# A nanobody interface on a dinitrogenase cofactor biosynthesis domain

The surface covered by the nanobody consists of a stretch of β-strands, the loops beside them and the edge of a helix. It belongs to a dinitrogenase iron-molybdenum cofactor biosynthesis domain-containing protein from Methanobacteriales, of which the sequence below may be a single domain.

Target sequence: MKIAVASTDGKVIDLHFGDANRFLIFELEDGEGKFQEMREKTSIPLNNHQERWVASIDLINDCKAVLCNKIGDEPTIELRKLGIKPIQLDCDVKDAIEECSKHLLN

Starting nanobody: EVQLVESGGGLVQPGRSLTLSCAASGFPIEDWYVGWYRQAPGKQRELVAAILYEFTSYADSVKGRFTISRDNAKNSIYLQMNSLRPEDTALYYCAALDFYRDTWYWGQGTQVTVSS

Structure prediction before any mutation:
């Protein structure tokens, strides 16, 4: 299963879901999280808040979870409709991936 | 000035191995997203392998055959290409992303040709 991470430089989870211009994609397999790719938005800048988080959802719609520092109510609802679990964190990316491997495999 | 200089391309027979090198200057490679891209004639440029800190990633077509590595002391990245196939024939580029300037830097590329 794939998870998306909103992080400026891949060290800490520091970005709002809608403000992330790129996401790091990890594959959770056999209790491990492996980096798969970095995905970038194709249309930058976006002029309004809704366009920004819609673009974020479109970029990660094949993932089962997204890790971000903050996320608004509207994108949270839309992600859950799509079966994508939004998880708010403010820790290191490495630690977050390890923790997600434990929780999502259950 | 950020510069990326690729080397190590050449003509090789199928099933053989080749190592590409990318010497970086103007930035410390350990802090940036860096990787190898390739472009075959008439095709879109595609990611081959990337490294960010302890994280590595590979295109499905090269998994198990190619290995990316980094030498921070030499400020260089490498691509070990084993079991080469004709479809690996392409111009291979080293690329780096400065996250804070939101800017990609590219080398000029090194040609790899896999042919009998």

Residues are numbered sequentially along each chain, without an antibody numbering scheme. All structures and outcomes described here come from computational prediction, and none has been measured at the bench.

In the starting design, the binder's three complementarity-determining regions (CDRs) all reach the target. CDR1 lies against the target's Phe35 and Met38. CDR2 extends from the target's Asp9–Lys11 loop across a hydrophobic patch of Leu24, Phe26, Phe35 and Val93, while CDR3 covers its Thr8, Asp9, Arg22, Met38 and Glu40. Each step makes one mutation in the running best and is ranked against it, and only improvements are carried forward.

## CDR2 and the hydrophobic patch

The predicted effect of Leu52Ile is positive, and this variant becomes the running best. Leucine touches only the target's Leu24, whereas isoleucine also reaches Asp9 and Phe35. Nearby, binder Phe55 gains contact with target Lys94, although binder Tyr53 loses its packing and backbone hydrogen bond with target Asp9. Branching closer to the backbone seems to spread the same hydrophobic bulk more usefully.

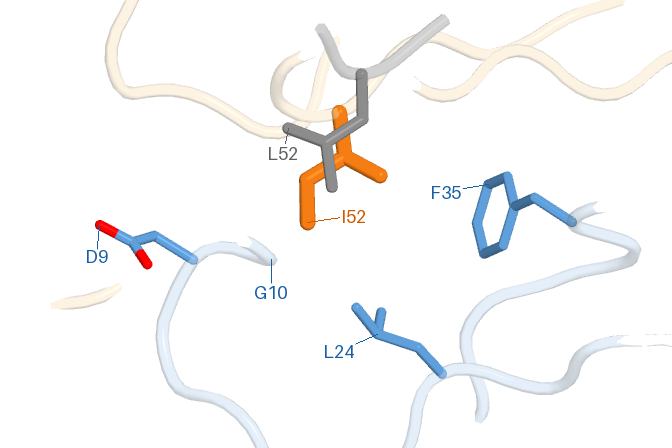
Leu52Ile is shown with the old side chain in gray, the new one in orange, and target residues Asp9, Gly10, Leu24 and Phe35 in blue. Here and below, any dashes link polar atoms that lie close in one sampled model; the text follows the consensus of the predictions, so the two can differ.

Phe55Arg has a negative predicted effect. The phenyl ring rests against the target's Phe26, Phe35, Val93 and Lys94. Arginine keeps the aromatic neighbours and hydrogen-bonds to the backbone of target Gly10, but leaves the helix. Binder Ile52 also loses target Asp9 and Leu24, and binder Glu54 loses its salt bridge to target Lys94. A flexible, charged side chain probably covers this patch less well than a ring.

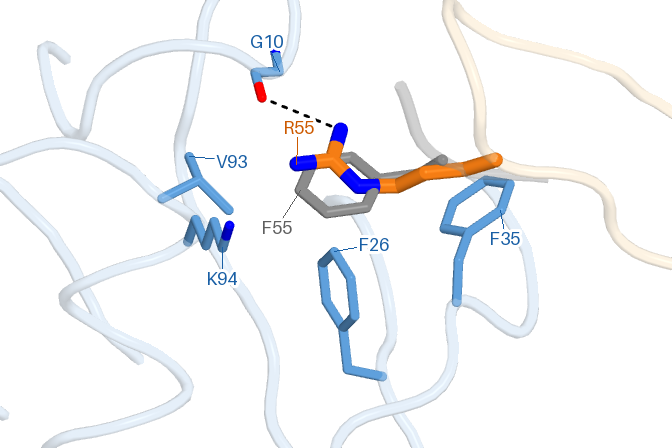
Phe55Arg is shown among target residues Gly10, Phe26, Phe35, Val93 and Lys94.

For Tyr53Ala the predicted effect is positive, so it joins Leu52Ile in the running best. Tyrosine lies on the target's Gly10 and Lys11, and alanine retains only Gly10. Losing a contact does not itself explain the gain, but the loop may accommodate a methyl group more easily than a large ring.

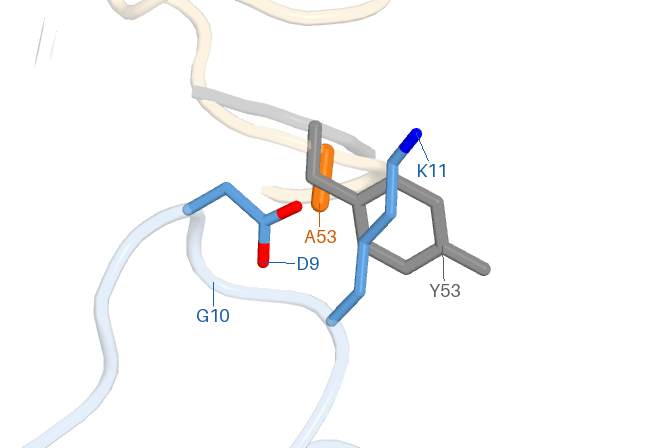
Tyr53Ala appears beside target residues Asp9, Gly10 and Lys11.

## CDR1 and CDR3 along the charged loops and strands

Asp31Glu, in CDR1, is predicted to be neutral and is not kept. Aspartate forms a salt bridge with target Lys11, while the longer glutamate merely grazes target Asp9. The ion pair apparently contributes little, as is common where water competes for the charges.

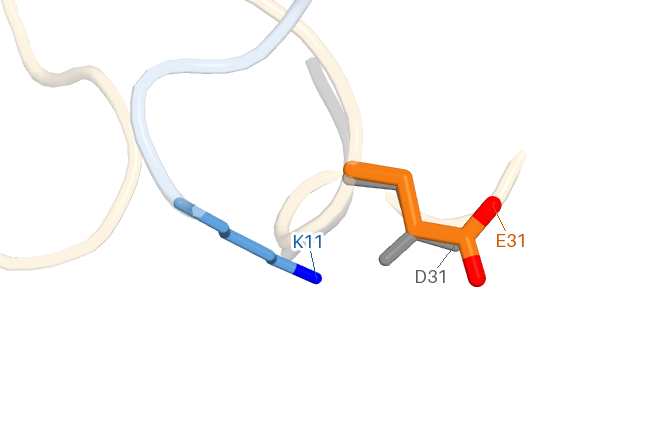
Asp31Glu is drawn with target residue Lys11.

In CDR3, Tyr100Trp carries a negative predicted effect. The tyrosine of the running best leans on target Thr8, but tryptophan finds no consistent partner. Its larger, rigid ring system may be awkward to place beside this loop.

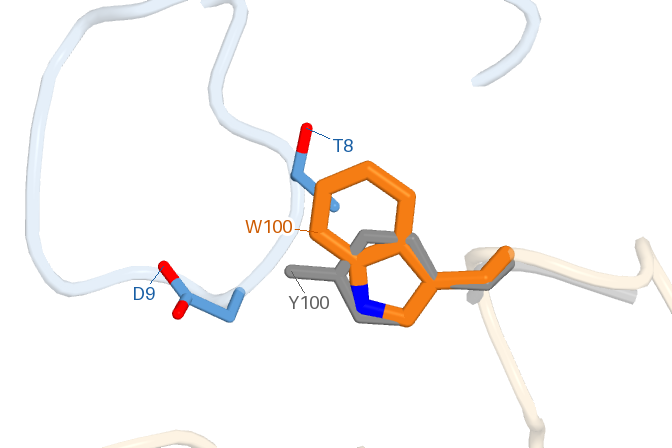
Tyr100Trp is shown near target residues Thr8 and Asp9.

With Trp104Phe, the predicted effect is also negative. Tryptophan lies across the target's Met38 and Glu40 and hydrogen-bonds to the latter. Phenylalanine, smaller and without the indole NH, keeps only Met38. Binder Ser57 gains a hydrogen bond to the backbone of target Gln36, but binder Tyr33 and Tyr100 lose contact with target Phe35 and Thr8, respectively. The position seems to benefit from a broad ring that can also donate a hydrogen bond.

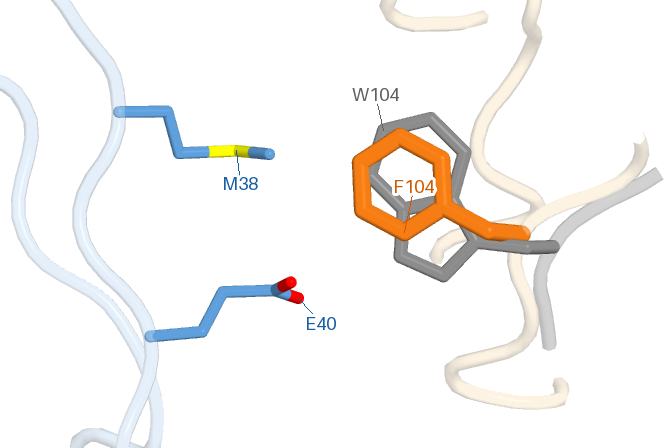
Trp104Phe appears with target residues Met38 and Glu40.

Phe99Asp has a strongly negative predicted effect. Phenylalanine sits against the target's Thr8, Asp9 and Arg22, whereas the aspartate variant cannot be placed reliably on the target. Repulsion from target Asp9 is a plausible cause, though there is no dependable structure to confirm it.

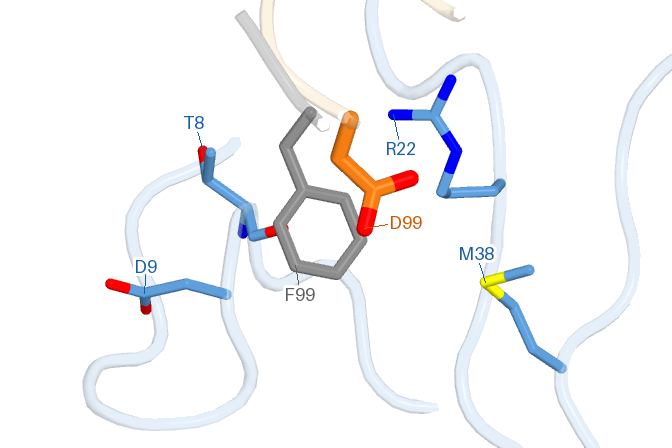
Phe99Asp is laid onto the earlier design's pose, with target residues Thr8, Asp9, Arg22 and Met38.

Tyr100Arg leaves the prediction essentially unchanged, and tyrosine stays. Like tryptophan, arginine gives up target Thr8 without settling elsewhere, so the contacts do not explain why the two fare differently. A flexible side chain may simply turn toward solvent more readily.

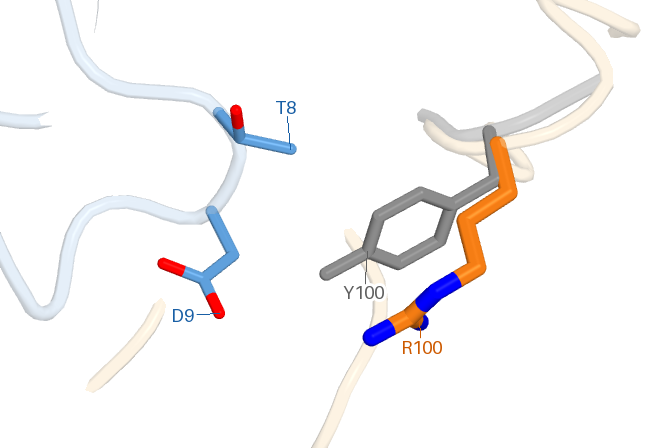
Tyr100Arg is drawn near target residues Thr8 and Asp9.

The predicted effect of Asp102Asn is neutral, and the running best stands. Aspartate forms a salt bridge with target Arg22 but lies close to the like charge of target Glu40. Asparagine holds Arg22 through a hydrogen bond, while binder Tyr33 loses contact with target Phe35. Weaker attraction and relieved repulsion may roughly cancel.

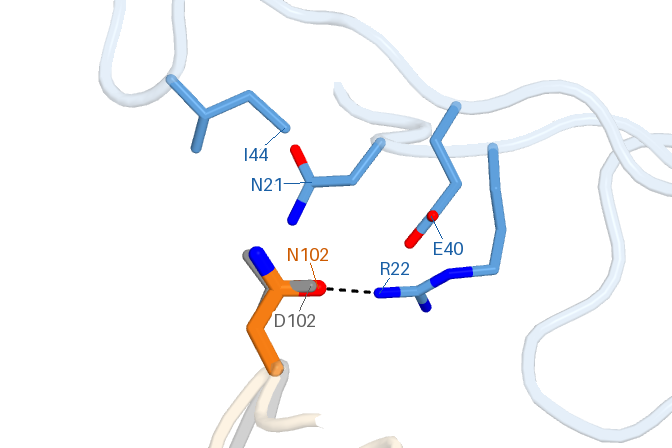
Asp102Asn is shown with target residues Asn21, Arg22, Glu40 and Ile44.

Leu97Asp brings a large negative predicted effect. Leucine nestles against the target's Arg22 and Met38, and with aspartate no trustworthy arrangement of the complex emerges. The cost of shielding a carboxylate from water probably exceeds any benefit from the nearby arginine.

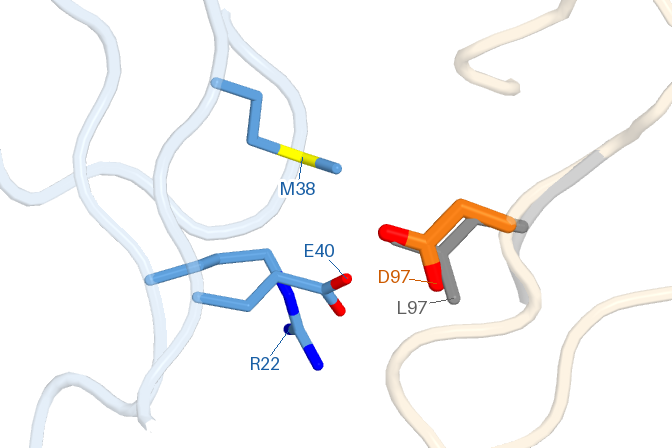
Leu97Asp is superimposed on the earlier design's pose, beside target residues Arg22, Met38 and Glu40.

## The helix edge and the surface around target Arg22

For Glu54Ile, in CDR2, the predicted effect is negative. Both side chains touch Lys94 on the target helix, so packing alone does not separate them. Isoleucine, however, cannot complement the lysine's positive charge, which may account for the difference.

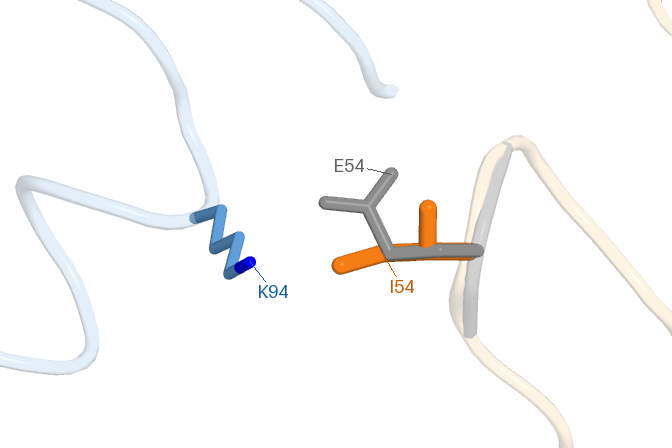
Glu54Ile appears next to target residue Lys94.

Leu97Val, back in CDR3, has no appreciable predicted effect and is set aside. The shorter valine loses target Met38 and only brushes Arg22, and binder Phe99 loses contact with target Asp9. Taken with the aspartate variant, this suggests that nonpolar character matters more here than reach.

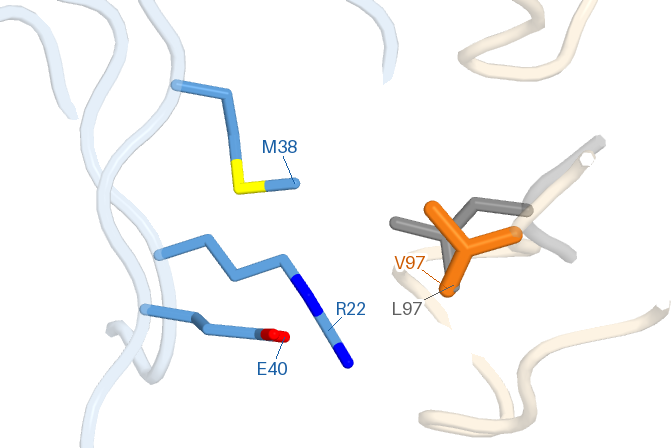
Leu97Val is shown with target residues Arg22, Met38 and Glu40.

Glu54Gln gives a negative predicted effect. Glutamine is nearly the shape of glutamate and still lies against target Lys94. Because two very different uncharged replacements both fall short, the negative charge is the likely asset at this position.

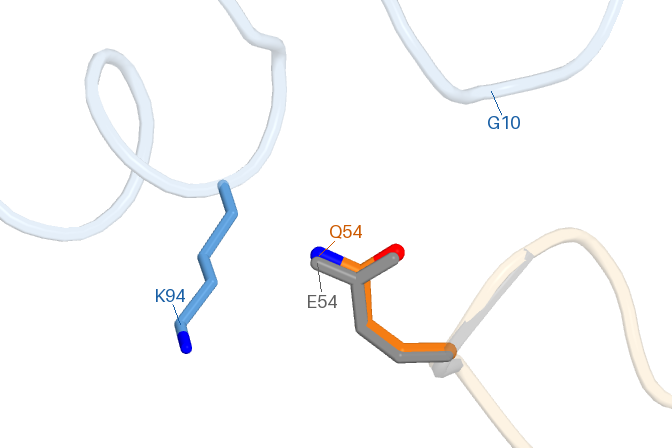
Glu54Gln is drawn with target residues Gly10 and Lys94.

For Phe99Gly, the predicted effect is strongly positive, and the mutation enters the running best alongside Leu52Ile/Tyr53Ala. Where the ring pressed on the target's Thr8, Asp9 and Arg22, glycine only skims Thr8 and Arg22. Binder Tyr100 gains a hydrogen bond to target Asp9, while binder Tyr33 loses contact with target Phe35. Glycine may relieve crowding or allow CDR3 a more favorable backbone shape, without the charge that aspartate introduces. A side chain can evidently be in close contact and still be a liability.

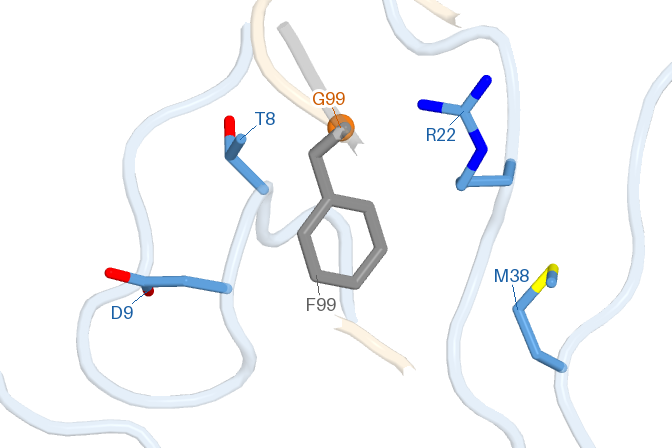
Phe99Gly appears among target residues Thr8, Asp9, Arg22 and Met38.

## Aromatic side chains over the target strands

Phe55Trp is neutral in its predicted effect, so phenylalanine remains. Tryptophan preserves the contacts with the target's Phe26, Phe35, Val93 and Lys94, and adds packing and a backbone hydrogen bond at Gly10. These gains may be offset elsewhere, since binder Glu54 no longer lies against target Lys94 and binder Tyr100 loses its hydrogen bond to target Asp9.

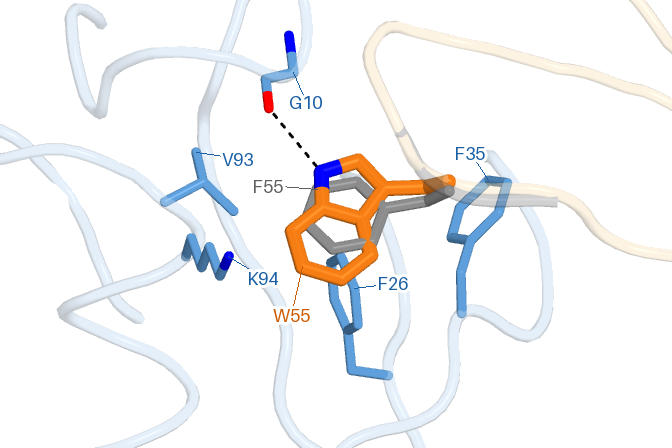
Phe55Trp is shown among target residues Gly10, Phe26, Phe35, Val93 and Lys94.

The predicted effect of Phe55Pro is strongly negative. Phenylalanine spans the target's strands and helix, whereas the proline variant yields no reliable binding geometry. Proline is probably too short to cover the patch, and its constrained backbone may also distort CDR2.

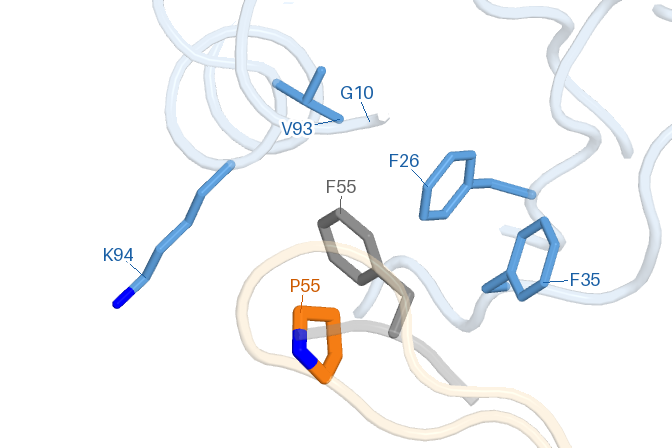
Phe55Pro is drawn with target residues Gly10, Phe26, Phe35, Val93 and Lys94.

Tyr33Glu, in CDR1, has a large negative predicted effect. Tyrosine and glutamate both touch target Met38, so the contacts leave the drop unexplained. One possibility is that a carboxylate is poorly solvated against this nonpolar surface.

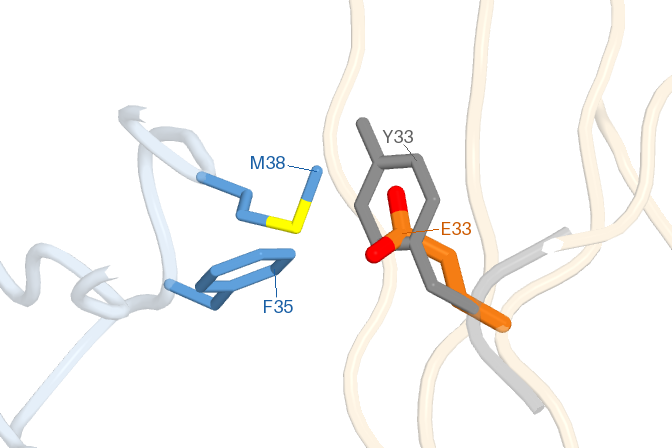
Tyr33Glu appears beside target residues Phe35 and Met38.

## The interface as a whole

The best design of the series is Leu52Ile/Tyr53Ala/Phe99Gly. It ranks far above the starting nanobody, and its interface is predicted with confidence.

Final sequence: EVQLVESGGGLVQPGRSLTLSCAASGFPIEDWYVGWYRQAPGKQRELVAAIIAEFTSYADSVKGRFTISRDNAKNSIYLQMNSLRPEDTALYYCAALDGYRDTWYWGQGTQVTVSS

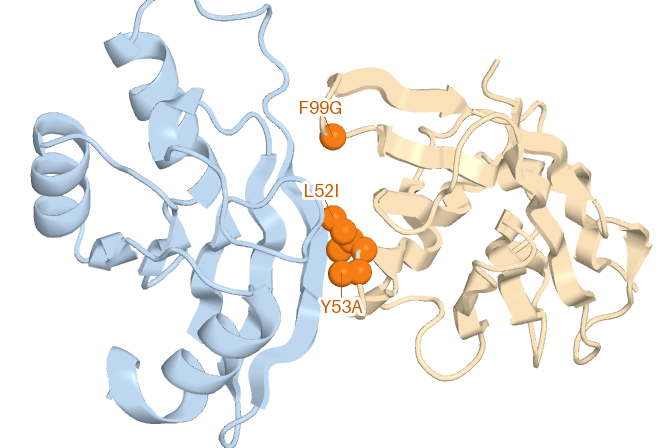
The whole final complex is shown with the target in pale blue, the binder in pale orange and the side chains that differ from the start as orange spheres.

The predictions favor a binder that covers the target's strands with nonpolar side chains. This means isoleucine at binder position 52 against target Leu24 and Phe35, phenylalanine or tryptophan at 55 between strands and helix, tyrosine at 33 over target Met38, and leucine or valine at 97. Around this core, they favor binder Glu54 opposite target Lys94 and binder Trp104 hydrogen-bonded to target Glu40. Beside the target's Thr8–Lys11 loop, small uncharged residues do best at binder positions 53 and 99, namely alanine and glycine.

The binder is predicted to tolerate glutamate at 31, arginine at 100 and asparagine at 102. The changes most strongly disfavored are acidic residues at 33, 97 or 99 and proline at 55. Smaller but clear predicted penalties attach to arginine at 55, tryptophan at 100, phenylalanine at 104 and loss of the negative charge at 54.